The target is bacteriophage lambda head decoration protein D.

Target sequence: MYWKKETYKTDMEILATEANLVTFSGTVKSANITPDEHGRKYVTAGSLMDATGVVVTVNGDALTGTPVGILYKTVDVTKGDMPCSLVVEGYLRADRVLAGLSDKVVSAIKSALPNIKFR

Starting minibinder: DEEDDEKDKYMSEEFLQRLRNAIIATLDILEKRLKGDGENSDEELDQIEEILNNDDRQLRRLYRAAGGANADLFEEVMQRVQQLRRLLQERRAQ

The predicted pose of the binder on its target:
């Protein structure tokens, strides 16, 4: 079996630079997170988070909610809701956070998070 | 990329309300952990302290950058952070 970094909970580096990084505390709710094959519930760094701690995903060309920040570090919510760190200002990697998203989705993200620049 | 040579944030009142709500919800979780009947490990207290210190620092920066007019939205949150920092110190003394 090949080694997988995700199995070791290795965070994906999402910062383009550490300059002007602003984070605030947030919450990751466990309720709607699908357990993995080992019964663990992870929300990965780079996920869009709304103000209530729900992950914002994509439905077609639209977001499923309004993000307030981007998850800085992967969080394990297997045992329940957990505090987290939300990026609200800074320079993030487009190839890590925006990969595969349509232009309409990217525009919606940038409109909701105006103080995050994607490089 | 060179277009951002000035302070590059714009925070609408709507965004600030959402951010405030996210922070308050998290402070409620931290308060519950600090007031719980069980003991807090030193590691847990250190993690809570780091969260509160970061929120304090960034709220003060946000207040100054927003020009004061939007500071009312965060006044309660800033007081809440200080209250939890005091509660944290009380837990460490126990």
């Amino acid at each position: 079996m090949y080694w997988k970094k995700e199995t070791y909970k290795t965070d994906m580096e999402i910062l383009a630079t550490e300059a002007n990084l602003v984070t605030f505390s947030g919450t990751v709710k466990s309720a709607n997170i699908t357990p993995d094959e080992h019964g663990r519930k992870y929300v990965t760094a780079g996920s869009l988070m709304d103000a209530t701690g729900v992950v914002v995903t994509v439905n077609g060309d639209a977001l499923t909610g309004t993000p307030v920040g981007i998850l800085y570090k992967t969080v394990d919510v297997t045992k329940g809701d957990m505090p987290c760190s939300l990026v609200v200002e800074g320079y993030l990697r487009a190839d890590r956070v925006l990969a595969g998203l349509s232009d309409k989705v990217v525009s919606a993200i940038k409109s909701a998070l105006p103080n995050i620049k994607f490089r | 990329d060179e277009e951002d040579d000035e302070k590059d944030k714009y925070m609408s009142e709507e965004f600030l309300q959402r951010l405030r709500n996210a922070i308050i919800a998290t402070l409620d979780i931290l308060e519950k952990r600090l007031k719980g009947d069980g003991e807090n490990s030193d590691e847990e207290l250190d993690q809570i302290e780091e969260i509160l210190n970061n929120d304090d620092r960034q709220l003060r920066r946000l207040y100054r950058a927003a020009g004061g007019a939007n500071a009312d939205l965060f006044e309660e949150v800033m007081q809440r952070v200080q209250q939890l920092r005091r509660l944290l110190q009380e837990r460490r003394a126990q």

All structures and binding changes here are a computer model's predictions, not measurements.

## Variant 1

The mutations were D1->Y/D8->E/A22->L. In the binder's opening loop, D1 formed a salt bridge with target R119 and D8 grazed target P114, N115 and K117. On its first helix, A22 sat against target A51.

Predicted affinity showed a steep decline from the parent, the best design so far. No reliable binding arrangement emerged. Losing the salt bridge or crowding A51 with leucine could each have contributed.

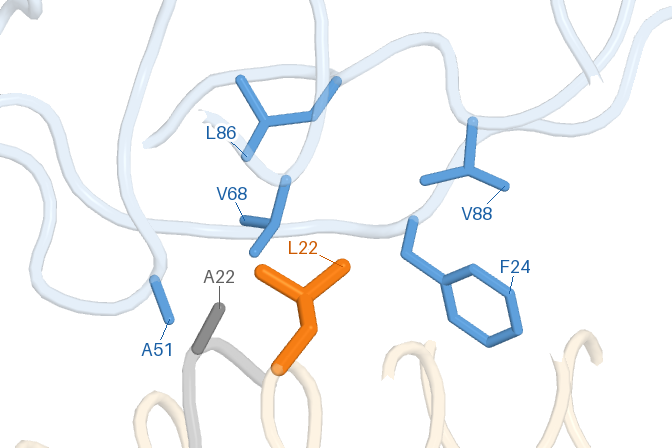
A22->L near target F24, A51 and V68, with the old side chain gray, the new one orange and target residues blue. In every panel, a dashed line is a polar contact in that particular model; the discussion ignores those that don't recur across predictions.

## Variant 2

A22->T/R33->K changed two residues on the first helix, which touched target A51 and P83, respectively.

Here's what the pair did in the model: it lowered affinity. T22 hydrogen-bonded to the backbone of A51, but K33 found no lasting partner. Lysine may lack arginine's reach, or branched threonine may fit poorly where alanine sat.

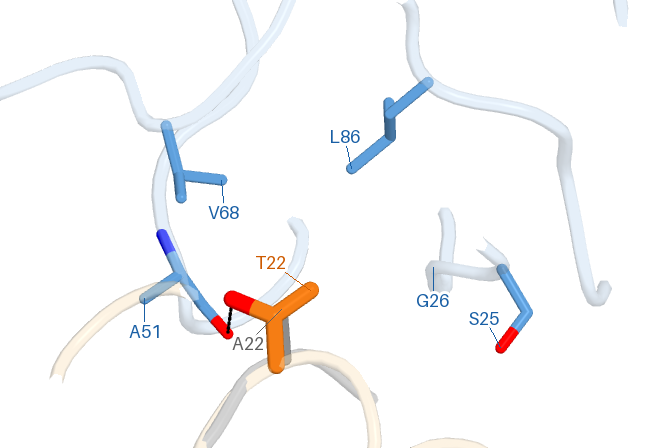
A22->T beside target A51, V68 and L86.

## Variant 3

In K9->G/F15->I/R18->A, the original loop lysine rested on target N115, while F15 and R18 on the first helix met target V68 and T66.

These mutations were expected to lower affinity sharply, and the binder shifted. G9 lost contact, I15 met target P114, and A18 only brushed target A51 and V68. Binder L19 and R33 also left target V68 and P83. Shrinking several side chains probably removed support for the original position.

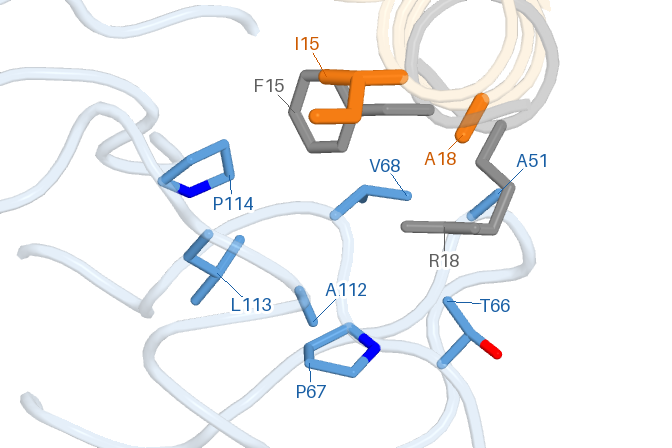
R18->A and F15->I near target T66, V68 and P114.

## Variant 4

K9->M/L19->M replaced the lysine beside target N115 and a first-helix leucine nestled against target F24 and V68.

The predicted result was a decline from the parent. M9 kept N115 and added target E89, while M19 kept F24 but traded V68 for target V88. Methionine is hydrophobic too, but its flexible, unbranched chain may fill this patch less well than leucine.

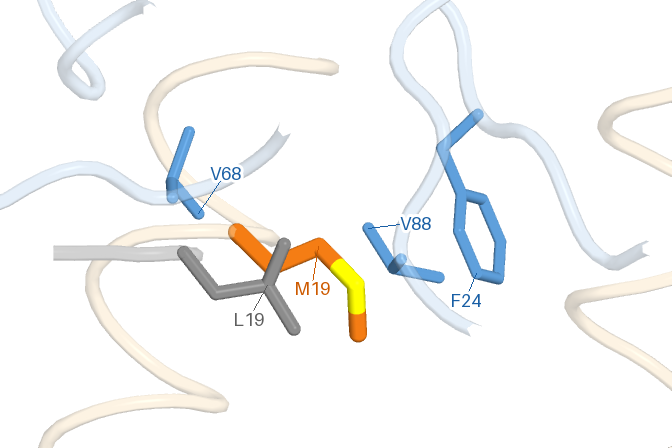
L19->M among target F24, V68 and V88.

## Variant 5

Next came K9->Y/L59->D/R61->T. K9 touched target N115. On the second helix, L59 leaned on target F24 and R61 skimmed target V22 and E89.

In the model, this set cut affinity severely. Y9 kept N115 and hydrogen-bonded to E89, and binder L19 gained target V88, but T61 made no lasting contact. D59 stayed against F24, where the cost of burying a charge may have outweighed those gains.

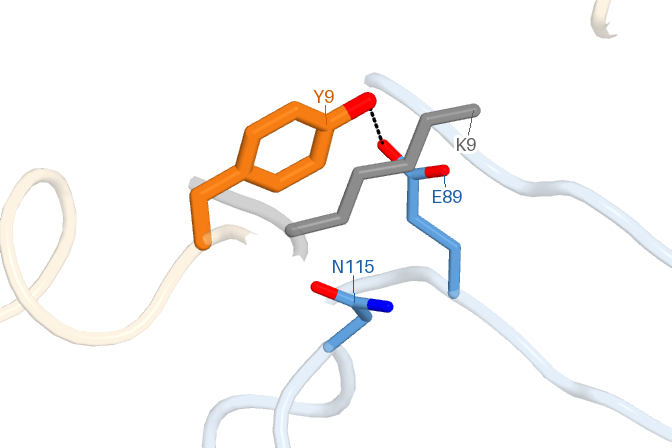
K9->Y beside target E89 and N115.

## Variant 6

A22->I/L59->F enlarged a residue on each helix, the alanine facing target A51 and the leucine facing target F24.

The pair was expected to weaken binding greatly. I22 reached target A51, V68 and L86, and F59 still met F24. However, binder F15 and L19 lost V68, and R18 lost target T66. The extra bulk may have wedged the first helix away from its partners.

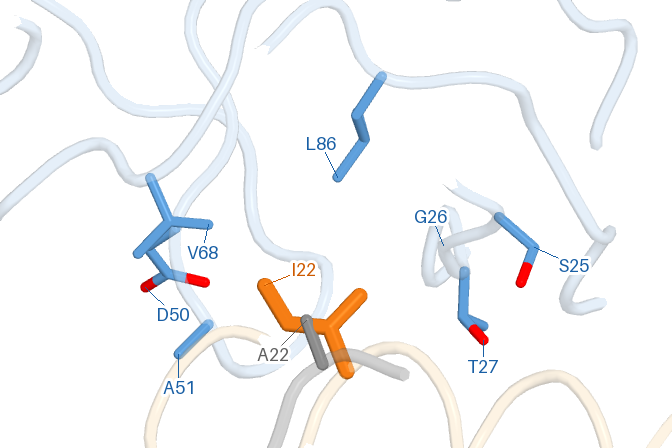
A22->I near target A51, V68 and L86.

## Variant 7

With D4->N/L19->A, the changes fell on a loop aspartate lightly touching target Y91 and K117, and on the leucine against target F24 and V68.

Predicted affinity fell below the parent's. Neither new residue held on to the target, and the binder moved. Its F15 switched from V68 to F24, I29 gained target D81 and P83, and R18 and A22 lost their partners. The rearrangement may have partly filled the gap left by leucine.

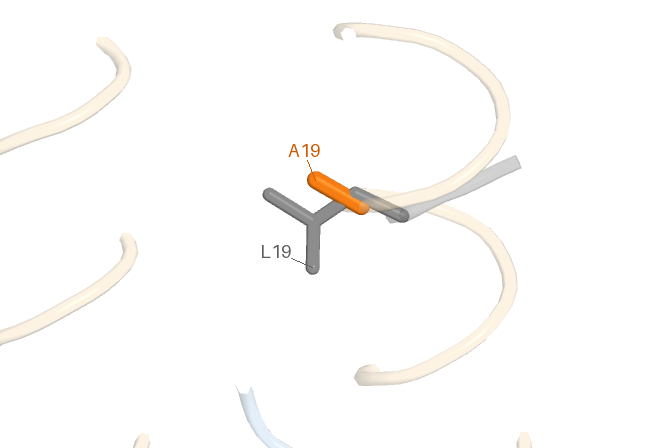
L19->A, with the old binder laid onto the new pose and no target residue close enough to draw.

## Variant 8

L19->D/R33->K altered the binder's contacts with target F24 and V68 at position 19, and with target P83 at position 33.

The modelled effect was a large loss of affinity, with no convincing placement of the binder. Aspartate is costly to strip of water and a poor match for a hydrophobic patch, although K33 may have shared the blame.

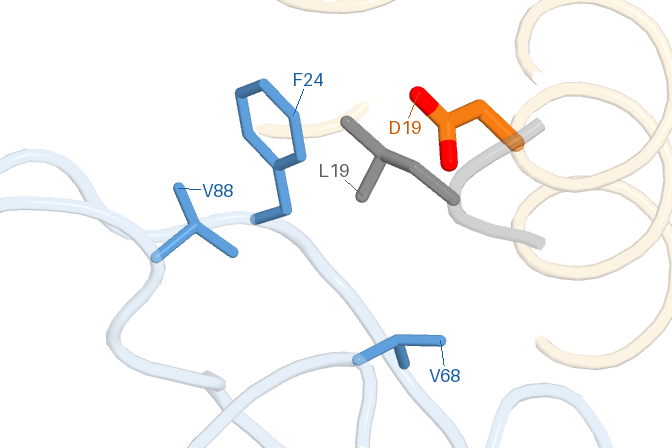
L19->D near target F24, V68 and V88.

## Variant 9

This variant carried R33->Q/D55->N/L62->F. R33 lay against target P83. On the second helix, D55 hydrogen-bonded to target S25, including its backbone, and L62 grazed target F24.

The trio was expected to lower affinity drastically. The model could not settle on a complex, leaving no contacts to explain which mutation mattered.

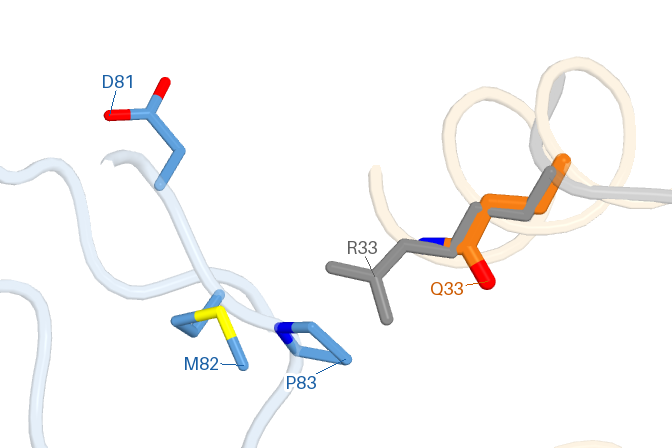
R33->Q near target D81, M82 and P83, with the variant laid onto the parent's pose.

## Variant 10

D1->E/R18->Y/D55->A changed the binder residues that paired with target R119, rested on target T66 and hydrogen-bonded to target S25, respectively.

Predicted affinity dropped far below the parent's, and the binding arrangement was uncertain. Glutamate preserves the charge at position 1, so the rigid ring at 18 and the truncation at 55 are likelier suspects.

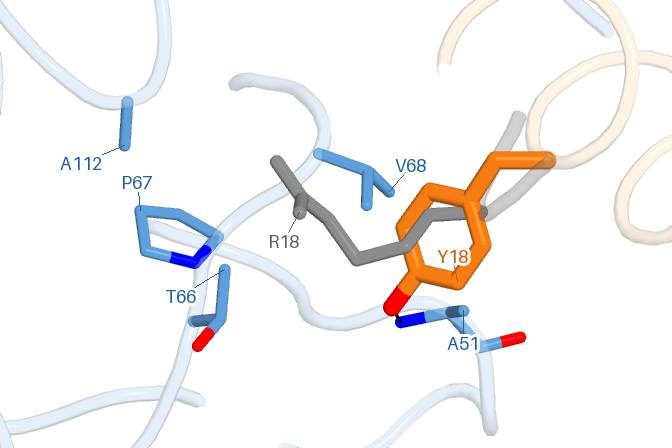
R18->Y near target T66, P67 and V68.

## Variant 11

L19->V/L59->F replaced two leucines that met target F24 from different helices, with L19 also touching target V68.

Together they lowered modelled affinity steeply. V19 kept only F24, which F59 now just brushed. Binder F15 lost V68, and R33 lost target P83. Valine is probably too short to span the patch, and F59 had now appeared in two poor variants, so hydrophobicity alone seemed insufficient.

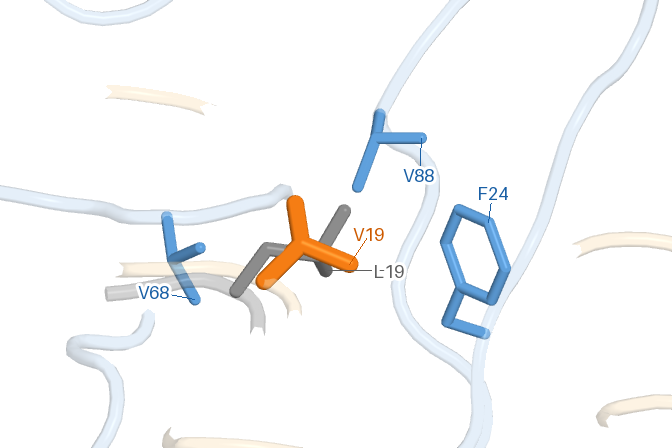
L19->V among target F24, V68 and V88.

## Variant 12

In D4->S/R18->G, the aspartate had only fleeting contact with target Y91 and K117, while the arginine lay along target T66.

These mutations were expected to weaken binding considerably. S4 had no regular partner, G18 hardly reached target A51 and V68, and binder R33 left target P83. Glycine removes a long contact surface and tends to destabilize helices, making it the more plausible cause.

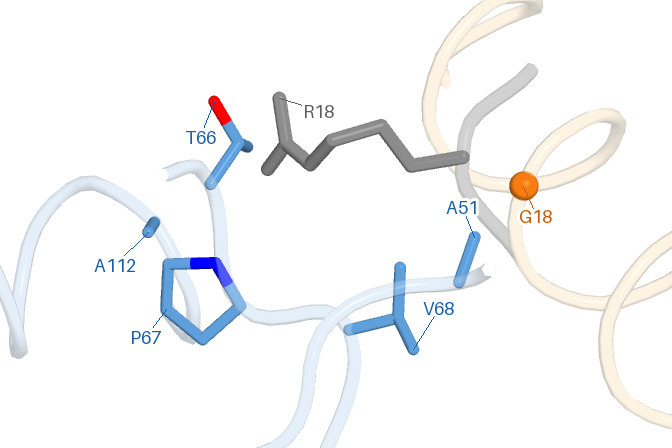
R18->G near target A51, T66 and V68.

## Variant 13

N54->Y/Q58->E changed neighboring turns of the second helix. N54 hydrogen-bonded to target T23, including its backbone, and Q58 covered target V22 and F24.

The prediction was a major decline from the parent, with no dependable complex. Tyrosine may have disrupted the bonds to T23, or glutamate may have brought an unwelcome charge to hydrophobic neighbors.

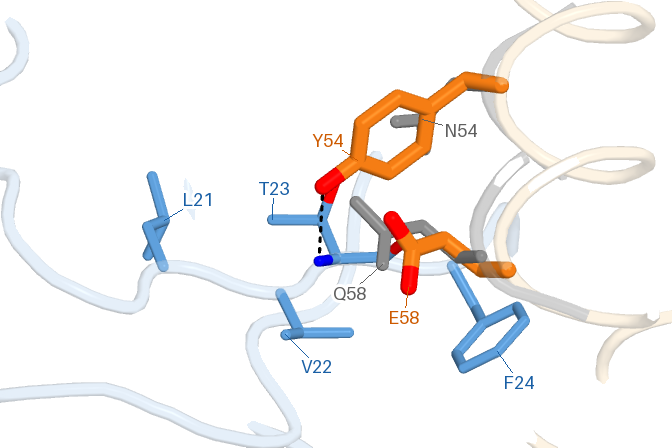
Q58->E and N54->Y along target V22, T23 and F24.

## Variant 14

E2->P/A25->V replaced a loop glutamate with no regular target partner and a first-helix alanine that scarcely reached target T27.

Here's what the pair did in the model: it raised affinity. P2 remained unengaged, while V25 settled against T27. Valine's extra methyl groups probably filled a small gap, though an indirect effect of proline cannot be excluded. Both mutations were carried forward in the new parent.

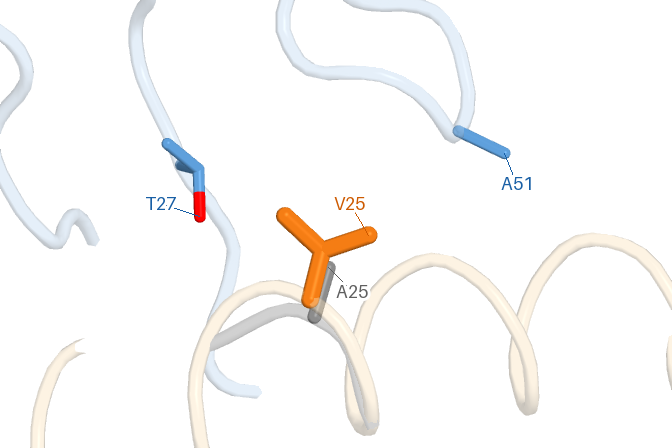
A25->V beside target T27 and A51.

## Variant 15

M11->F/Q58->M altered a loop methionine touching target N115 and the glutamine over target V22 and F24.

The pair was expected to leave affinity about the same, and the parent was retained. F11 and M58 kept the same partners. Position 58 apparently could manage with a neutral chain of similar length, even without an amide.

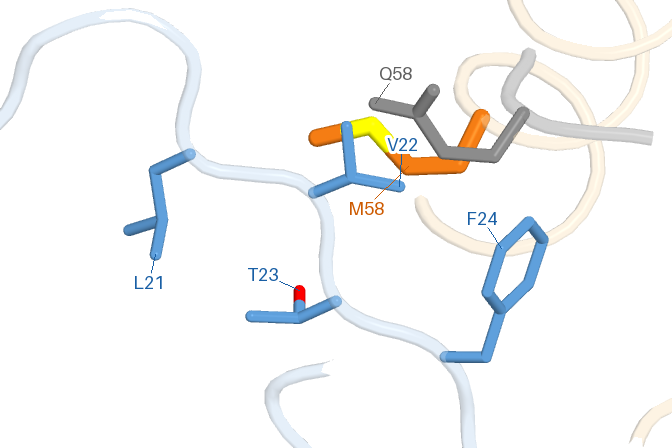
Q58->M beside target V22 and F24.

## Variant 16

The mutations were F15->L/R18->N/L62->W. In the new parent, F15 contacted target V68 and V88, R18 contacted target T66 and V68, and L62 skimmed target F24.

Predicted affinity declined. L15 touched V68 and target P114, N18 kept only V68, and binder L19 moved from V68 to V88. W62 engaged target V22 and F24, but that apparently could not offset the shorter side chains on the first helix.

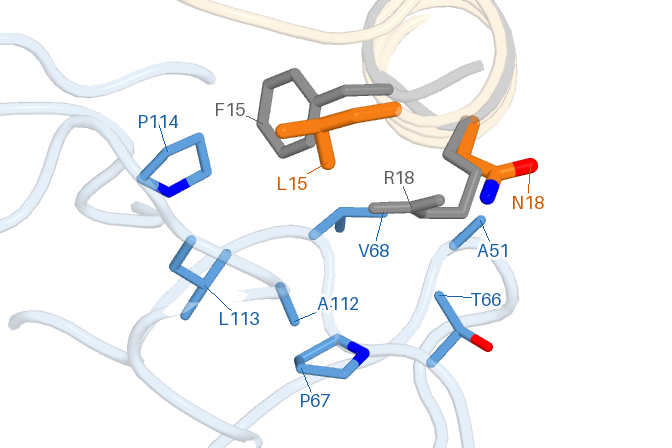
F15->L and R18->N near target T66, V68 and P114.

## Variant 17

A22->W/I23->H/V25->S changed a cluster on the first helix whose residues met target A51, F24 and T27, respectively.

The model showed a large fall in affinity and gave no trustworthy complex. Tryptophan probably overfilled the space at 22, consistent with the other larger residues tried there. Histidine and serine also made two nonpolar contacts more polar.

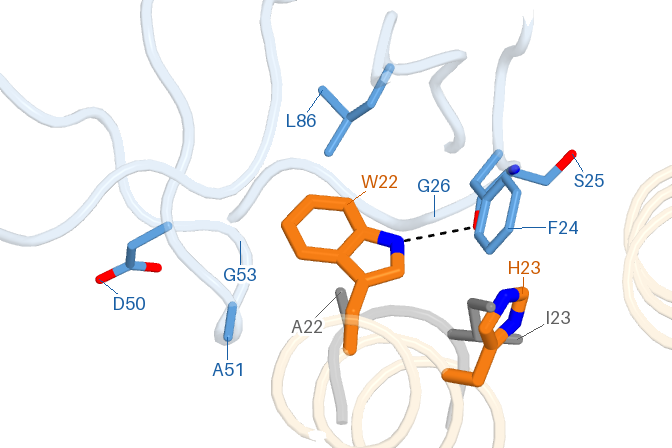
A22->W and I23->H near target F24, G26 and A51.

## Variant 18

In E6->M/I29->T/D55->I, loop residue E6 had no regular target partner, I29 leaned on target T27, and D55 touched and hydrogen-bonded to target S25.

This set was expected to raise affinity, and it became the parent. M6 stayed unengaged, T29 met target D81, and I55 rested against S25 without the hydrogen bonds. Binder V25 gained target T52, R33 gained target M82, and T26 added a backbone hydrogen bond to T27. Binder F15 lost target V88, T26 left S25, and N54 lost its bond to the backbone of target T23.

Isoleucine may have spared the cost of burying a charge. Yet neutral asparagine and alanine at 55 had appeared in poor variants, so its shape or the accompanying mutations probably mattered too.

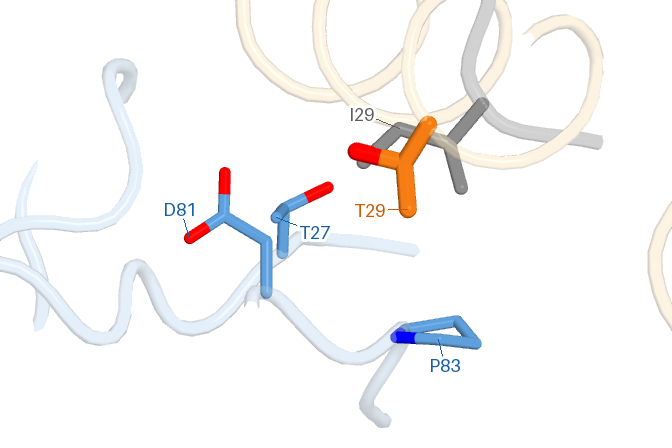
I29->T near target T27, D81 and P83.

## Variant 19

E3->K/T29->L/L62->G replaced an unengaged loop glutamate, the threonine beside target D81, and a leucine that now sat against target F24.

Predicted affinity fell far below the parent's. K3 remained unengaged, L29 spread across target D81, M82 and P83, and binder R18 hydrogen-bonded to the backbone of target P67 and A112. But G62 lost F24, binder R33 lost M82, and Q58 lost its contact and hydrogen bond with target S25. Glycine may have uncovered F24 and loosened the second helix.

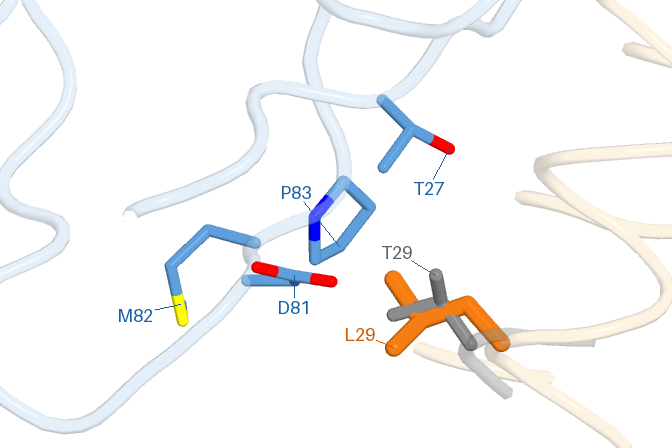
T29->L near target D81, M82 and P83.

## The best design

Variant 18 was best overall, carrying E2->P/E6->M/A25->V/I29->T/D55->I. Its interface was modelled with confidence, and its predicted binding was far better than the starting design's.

Final sequence: DPEDDMKDKYMSEEFLQRLRNAIIVTLDTLEKRLKGDGENSDEELDQIEEILNNIDRQLRRLYRAAGGANADLFEEVMQRVQQLRRLLQERRAQ

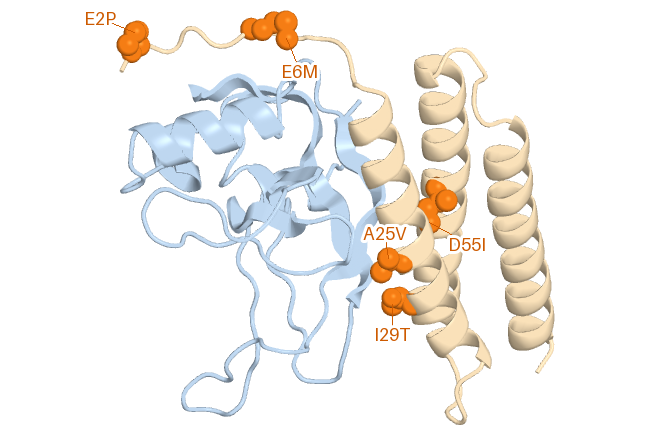
The final complex, with the target pale blue, the binder pale orange and side chains that differ from the start as orange spheres.

## What this target wants

The predictions favor a closely fitted hydrophobic core, with binder L19, I23 and L62 around target F24, and F15, R18 and L19 on target V68. They favor leucine at 19, a long arginine at 18 reaching target T66, and a small alanine at 22 facing target A51. Leucine also seems preferable at 59.

Around that core, the favored design placed valine at 25 against target T27 and T52, threonine at 29 beside target D81, and isoleucines at 51 and 55 against target P83 and S25. Polar side chains supplied the rest. Binder T26 hydrogen-bonded to target G26 and T27, Q58 to S25, and R33 to the backbone of D81, while R61 formed a salt bridge with target E89.

Most mutations were tested in groups, so individual preferences remain inferences. With that caveat, the predictions argue against charges facing F24, extra bulk at 22, shorter side chains at 15, 18 or 19, and glycine in the contact helices. They also discourage adding a contact at the expense of those its neighbors already make.